# Nanobody substitutions against a bacterial protein annotated as a nuclear pore complex subunit

The target is a protein annotated as a nuclear pore complex subunit from the Bacteroidota/Chlorobiota group.

Target sequence: MSEPINLEKTKNSPEIILDKGASIFKIAGRSIVEDPKDFYTPIYNWIEDYIKAPLKATNFVFDLEYFNSSSARQIMEIIMLLEKIPATGNKVKVDWLYEEGDEMSKERGDEIKLVSKLDFEIKEYPAEDF

Starting nanobody, numbered sequentially rather than by an antibody scheme: QVQLQESGGGLVQAGGSLRLSCAASGSISDFSHLDWDRQAPGKQRELVATILRGGSTIYADSVKGRFTISRDNAKNTVYLQMNSLKPEDTAVYYCNAHRIAYLGDLDDYWGQGTQVTVSS

All structures and outcomes here are computed predictions, not measurements.

## G54D and I100V

The G54D and I100V pair seems to do nothing for predicted binding, and is not kept. In CDR2, Asp54 trades a backbone hydrogen bond to target Glu48 for a salt bridge with target Lys52, but sits near Glu48's like charge. In CDR3, Val100 lies against target Arg73 and Glu77, losing isoleucine's contacts with Met76 and Met80 and its backbone bond to Arg73. The pose shifts, and gains and losses may cancel.

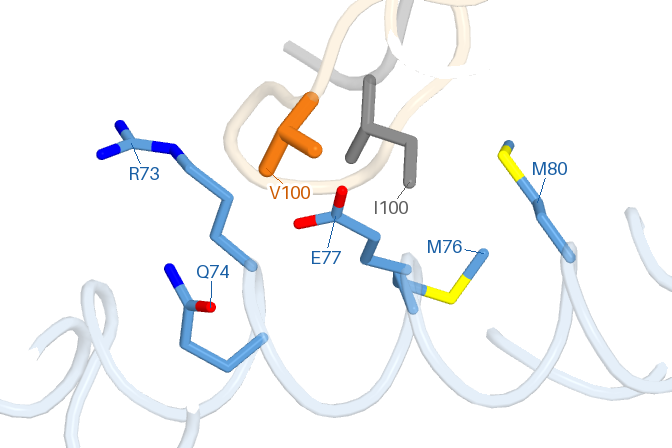
I100V beside target Arg73, Met76, Glu77 and Met80, with the old side chain gray, the new one orange and target residues blue. In every panel, a dashed line is a polar contact in that particular model; the discussion ignores those that don't recur across predictions.

## S56N and L103D

The model here carries S56N and L103D, which appear to impair binding severely. Originally, CDR2 Ser56 hydrogen-bonds to target Glu48, and CDR3 Leu103 rests on target Ala72, Met76, Arg108 and Ile112. The candidate has no reliable placement and is dropped, with neither substitution separately to blame.

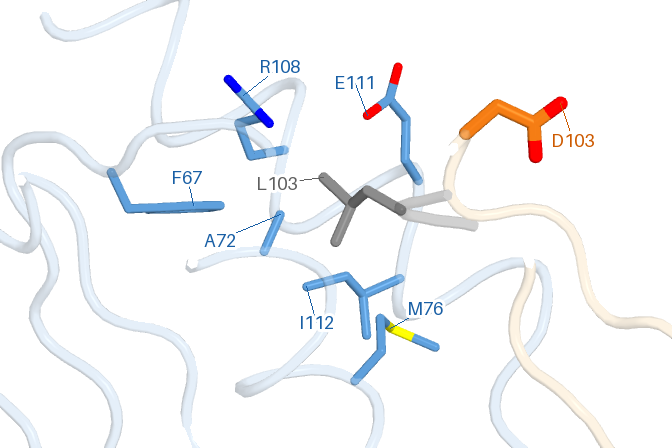
L103D laid onto the earlier pose, near target Ala72, Met76, Arg108 and Ile112.

## L52R

Under L52R, interaction with the target is predicted to be strongly disfavoured, so leucine stays. CDR2 Leu52 sits against target Glu48 and Leu81, whereas the arginine candidate finds no convincing pose. A long, charged side chain probably suits this partly hydrophobic site poorly.

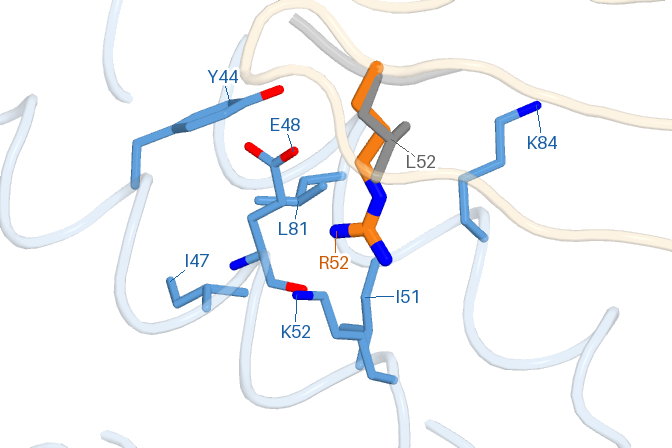
L52R laid onto the earlier pose, near target Glu48, Lys52, Leu81 and Lys84.

## S56H

At first pass, S56H seems to hurt predicted binding badly, and it is rejected. Binder Ser56 bonds to target Glu48 through backbone and side chain, but with histidine the complex cannot be placed reliably. The ring may be too bulky for so close an approach.

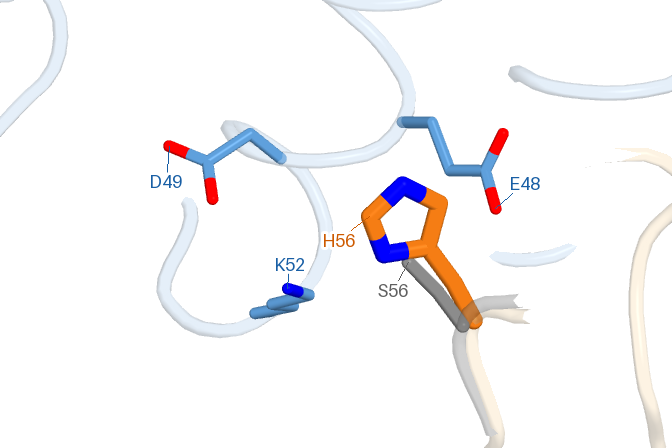
S56H laid onto the earlier pose, near target Glu48, Asp49 and Lys52.

## R53K

In terms of predicted binding, R53K is a step backward from the working design, which stands. CDR2 Arg53 lies against target Tyr44 and forms a salt bridge with Glu77. Lysine keeps the charge yet yields no dependable pose, suggesting that arginine's reach or flat guanidinium group matters.

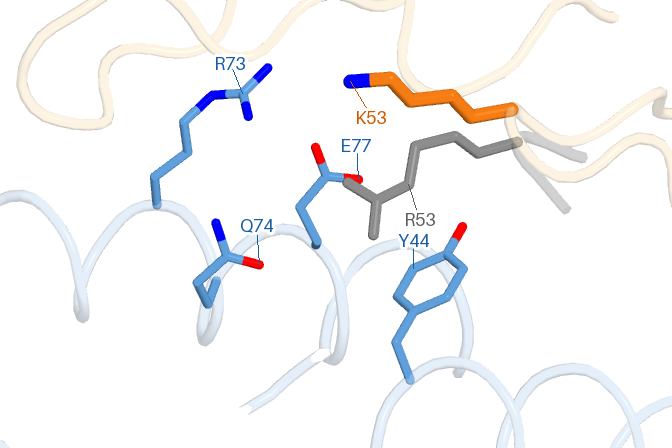
R53K with target Tyr44, Arg73, Gln74 and Glu77.

## L103V

The L103V change seems to leave predicted binding as it is, and is not adopted. Binder Val103 still touches target Ala72 and Met76 but no longer reaches Arg108 or Ile112. Those outer contacts may contribute little, or be offset by new packing elsewhere on target Met80 and Ile51.

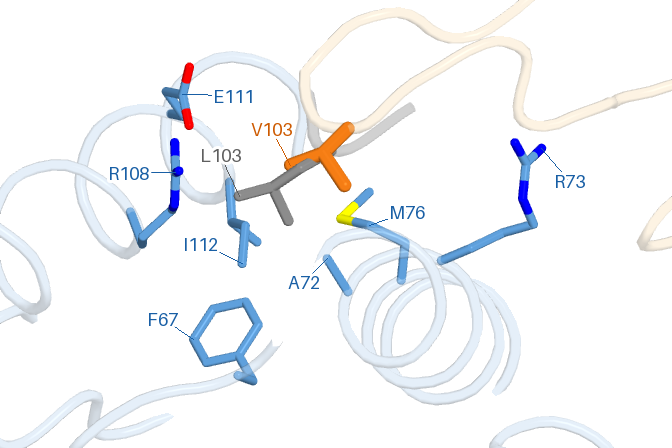
L103V with target Ala72, Met76, Arg108 and Ile112.

## H33S and G54S

Modelled together, H33S and G54S appear to enhance binding greatly, and this candidate becomes the working design. In CDR1, Ser33 keeps histidine's hydrogen bond to target Lys84 and packs against Met80 instead of Lys84. Binder Ser54 bonds to target Glu48, replacing glycine's backbone bond.

Binder Leu47 and Ile58 gain contacts with target Ala87 and Ile51, while Gly55 and Ser56 lose backbone bonds to Glu48 and Arg53 leaves Tyr44. Small hydroxyl side chains may let the nanobody settle better against the helices, though the credit cannot be divided between them.

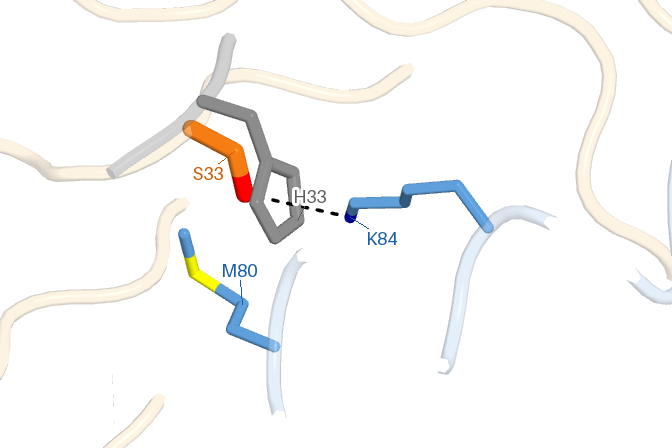
H33S with target Met80 and Lys84.

## S32F and S33N

With S32F and S33N, the modelled interaction is disfavoured, and both serines are retained. CDR1 Phe32 spreads across target Tyr44, Glu77, Met80 and Leu81 but gives up serine's hydrogen bond to Glu77. Binder Asn33 only grazes target Lys84, losing that bond and the Met80 contact. The added packing apparently cannot repay these losses.

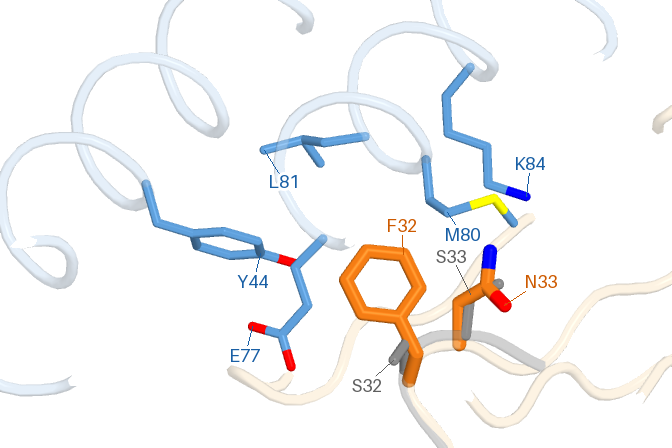
S32F and S33N with target Tyr44, Glu77, Met80, Leu81 and Lys84.

## S32L and I58V

On a first look, S32L with I58V seems binding-neutral in the model, and neither is carried forward. Binder Leu32 exchanges the hydrogen bond to target Glu77 for packing on Glu77 and Met80. In CDR2, Val58 retains target Ile51 but falls short of Lys84. The bond from position 32 therefore looks replaceable, at least in this combination.

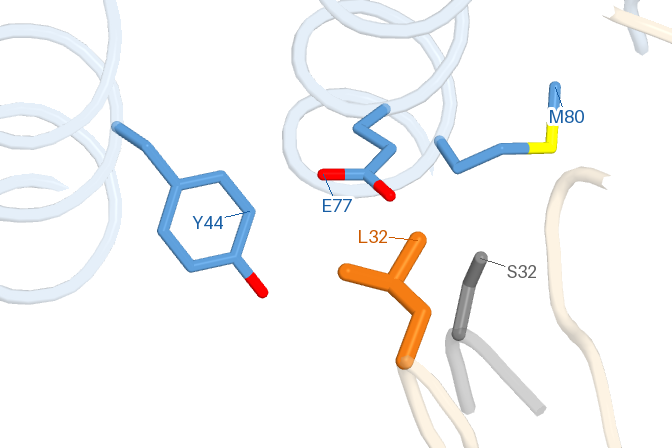
S32L with target Tyr44, Glu77 and Met80.

## I100L and L106V

For predicted binding, I100L with L106V is a setback, and the pair is discarded. Binder Leu100 adds packing on target Arg73 and Met80 to isoleucine's Met76 and Glu77. CDR3 Val106 meets target Met80, where leucine only brushed Val115. These broader contacts do not explain the decline.

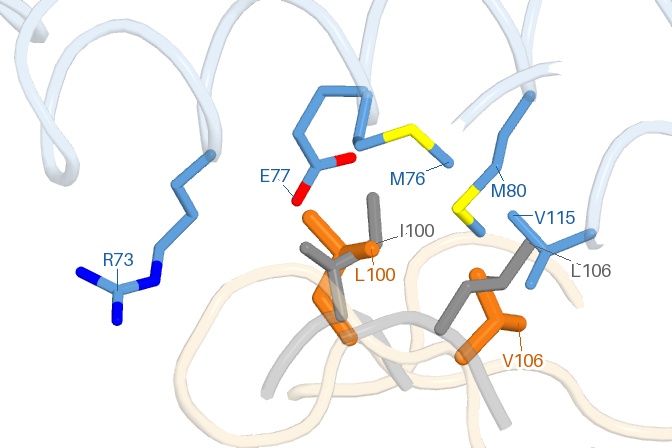
I100L and L106V with target Arg73, Met76, Glu77, Met80 and Val115.

## L52F

The L52F change seems to hurt predicted binding, so leucine remains. Binder Phe52 preserves the contacts with target Glu48 and Leu81 and adds Lys84. Since arginine also fares poorly here, the site may favour leucine's size and shape over anything larger.

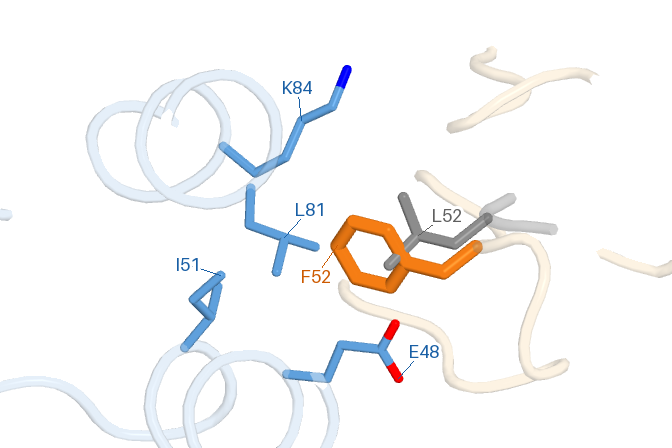
L52F with target Glu48, Ile51, Leu81 and Lys84.

## S56Y and G104I

This model combines S56Y and G104I, which appear to weaken binding sharply and are rejected. In the working design, binder Ser56 touches target Glu48 and hydrogen-bonds to Lys52, while CDR3 Gly104 skims target Met76. No credible pose emerges. Added bulk at either site could be responsible, as could lost glycine flexibility.

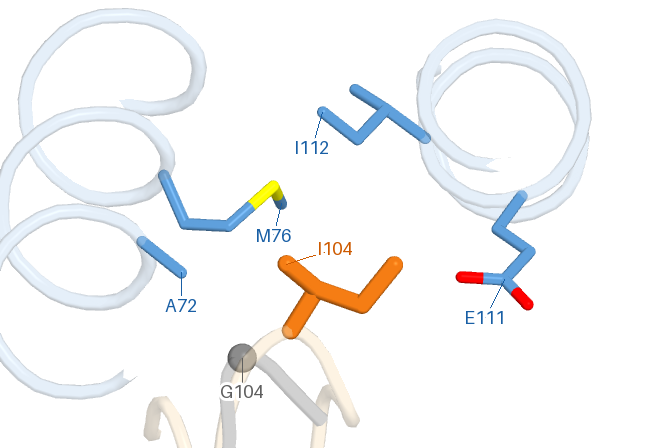
G104I with target Ala72, Met76, Glu111 and Ile112.

## L103D

Under L103D alone, interaction with the target is predicted to be favoured, and the substitution joins the working design. By now binder Leu103 has no stable target contact, and Asp103 lies only loosely against target Ser69, Ala72 and Arg73. Removing an exposed hydrophobic group or placing negative charge near Arg73 may help, although no salt bridge is seen. The earlier loss with S56N may thus reflect that partner or the different background.

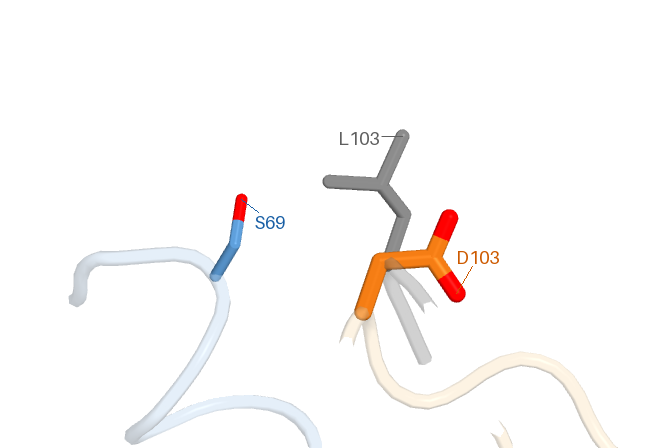
L103D with target Ser69.

## S32K

An initial reading of S32K is that it seems to hurt predicted binding heavily, and it is dropped. Binder Lys32 replaces serine's hydrogen bond with a salt bridge to target Glu77, but binder Arg53 loses its own bridge to that residue. Lysine probably displaces a more valuable partner.

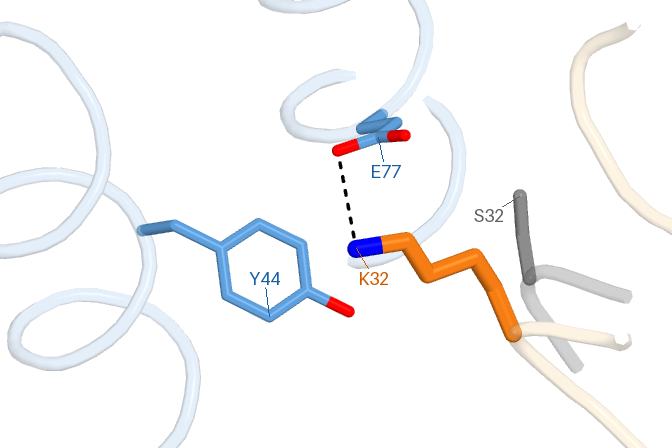
S32K with target Tyr44 and Glu77.

## S54F

In predicted binding, S54F is a large step backward, so serine stays. Binder Phe54 covers target Tyr44, Asn45 and Glu48 and bonds to Glu48 through its backbone, but lacks the hydroxyl. Binder Ser56 switches its bond from target Lys52 to Glu48, and Leu47 leaves Lys84. The ring may unseat CDR2 in a way that smaller residues do not.

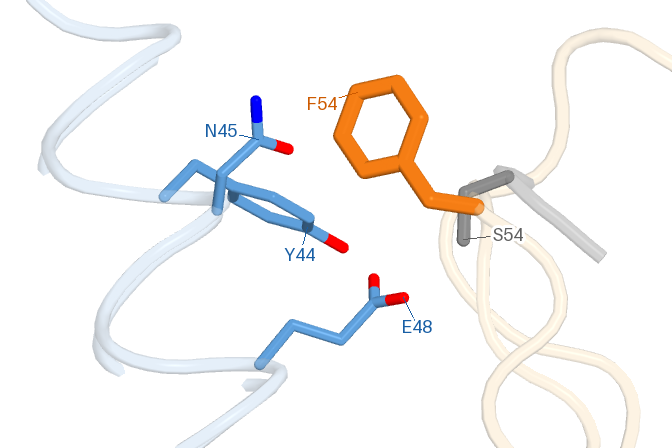
S54F with target Tyr44, Asn45 and Glu48.

## D108R

The D108R change seems to help predicted binding, and it enters the working design. CDR3 Asp108 has no lasting target contact. Binder Arg108 forms a salt bridge with target Glu83, hydrogen-bonds to the Val115 backbone and lies along Lys117, while binder Tyr102 gains contact with target Arg73. The longer, positive side chain likely extends the interface enough to outweigh repulsion from Lys117.

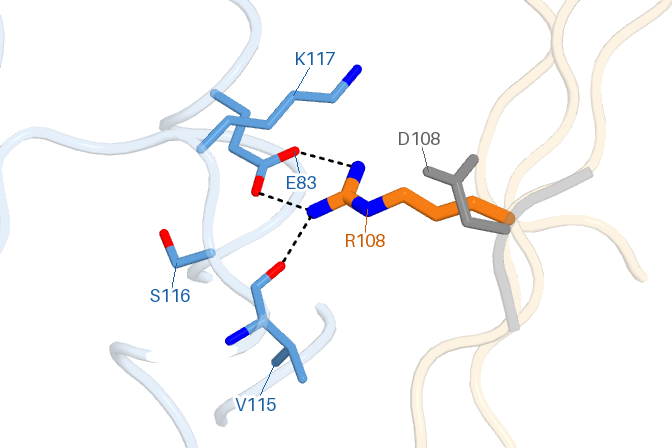
D108R with target Glu83, Val115, Ser116 and Lys117.

## H98R and I100V

Here H98R and I100V are modelled, and they appear to impair binding, so neither is kept. CDR3 Arg98 retains histidine's contact with target Met80 and bridges to Glu83, but binder Arg108 loses its bonds to Glu83 and Val115. Binder Val100 adds Met80 packing and loses the backbone bond to target Arg73. The arginines may compete for Glu83, although valine's share is unresolved.

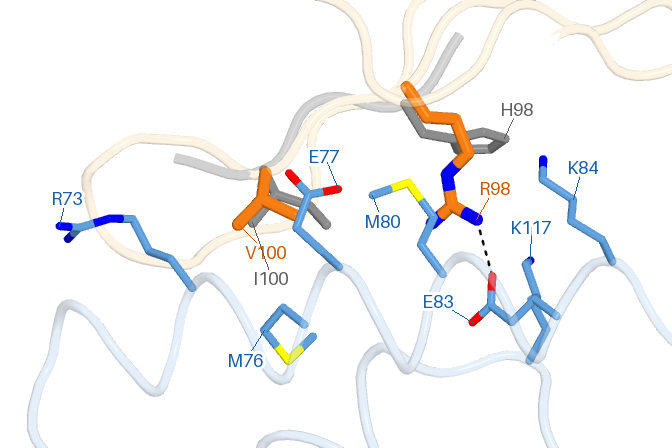
H98R and I100V with target Arg73, Met76, Glu77, Met80 and Glu83.

## S33R and S56E

With S33R and S56E, the predicted interaction is strongly disfavoured, and the working design stands. Binder Ser33 and Ser56 hydrogen-bond to target Lys84 and Lys52 respectively, and their replacement leaves no trustworthy pose. Arginine might be repelled by Lys84 and glutamate by target Glu48, but the effects are not separated.

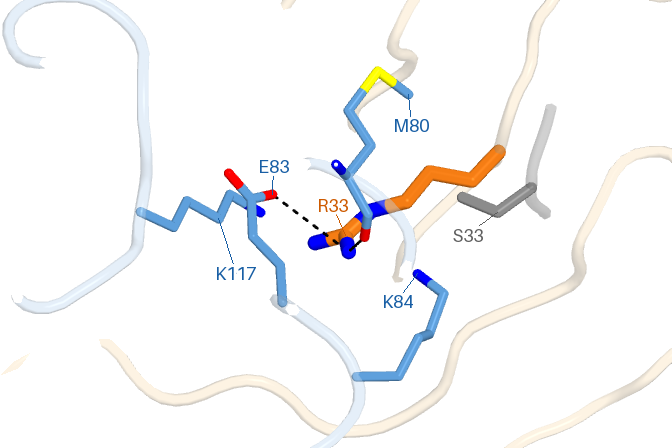
S33R with target Met80, Glu83, Lys84 and Lys117.

## Final design and target preferences

The best design carries H33S, G54S, L103D and D108R. It has a confidently modelled interface and is predicted to bind far better than the starting nanobody.

Final sequence: QVQLQESGGGLVQAGGSLRLSCAASGSISDFSSLDWDRQAPGKQRELVATILRSGSTIYADSVKGRFTISRDNAKNTVYLQMNSLKPEDTAVYYCNAHRIAYDGDLDRYWGQGTQVTVSS

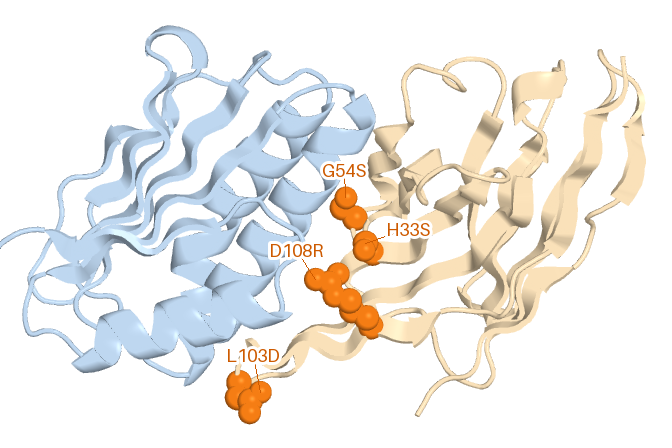
The final complex, with the target pale blue, the binder pale orange and side chains that differ from the start as orange spheres.

The predictions favour small hydroxyl side chains at binder positions 32, 33, 54 and 56, bonding to target Glu77, Lys84, Glu48 and Lys52. Among the binder's hydrophobic residues, they favour keeping Leu52 against target Leu81 and Ile100 against Met76, with Leu47, Ile58, His98 and Leu106 covering target Ala87, Ile51 and Met80. The favoured salt bridges join binder Asp35 to target Lys84, Arg53 to Glu77 and Arg108 to Glu83, and aspartate is preferred at the loosely engaged binder position 103.

The predictions argue against bulky residues at binder positions 52, 54 and 56, against lysine at 53, and against adding a positive side chain that competes for an already paired target glutamate. Extra contacts alone do not reliably improve predicted binding.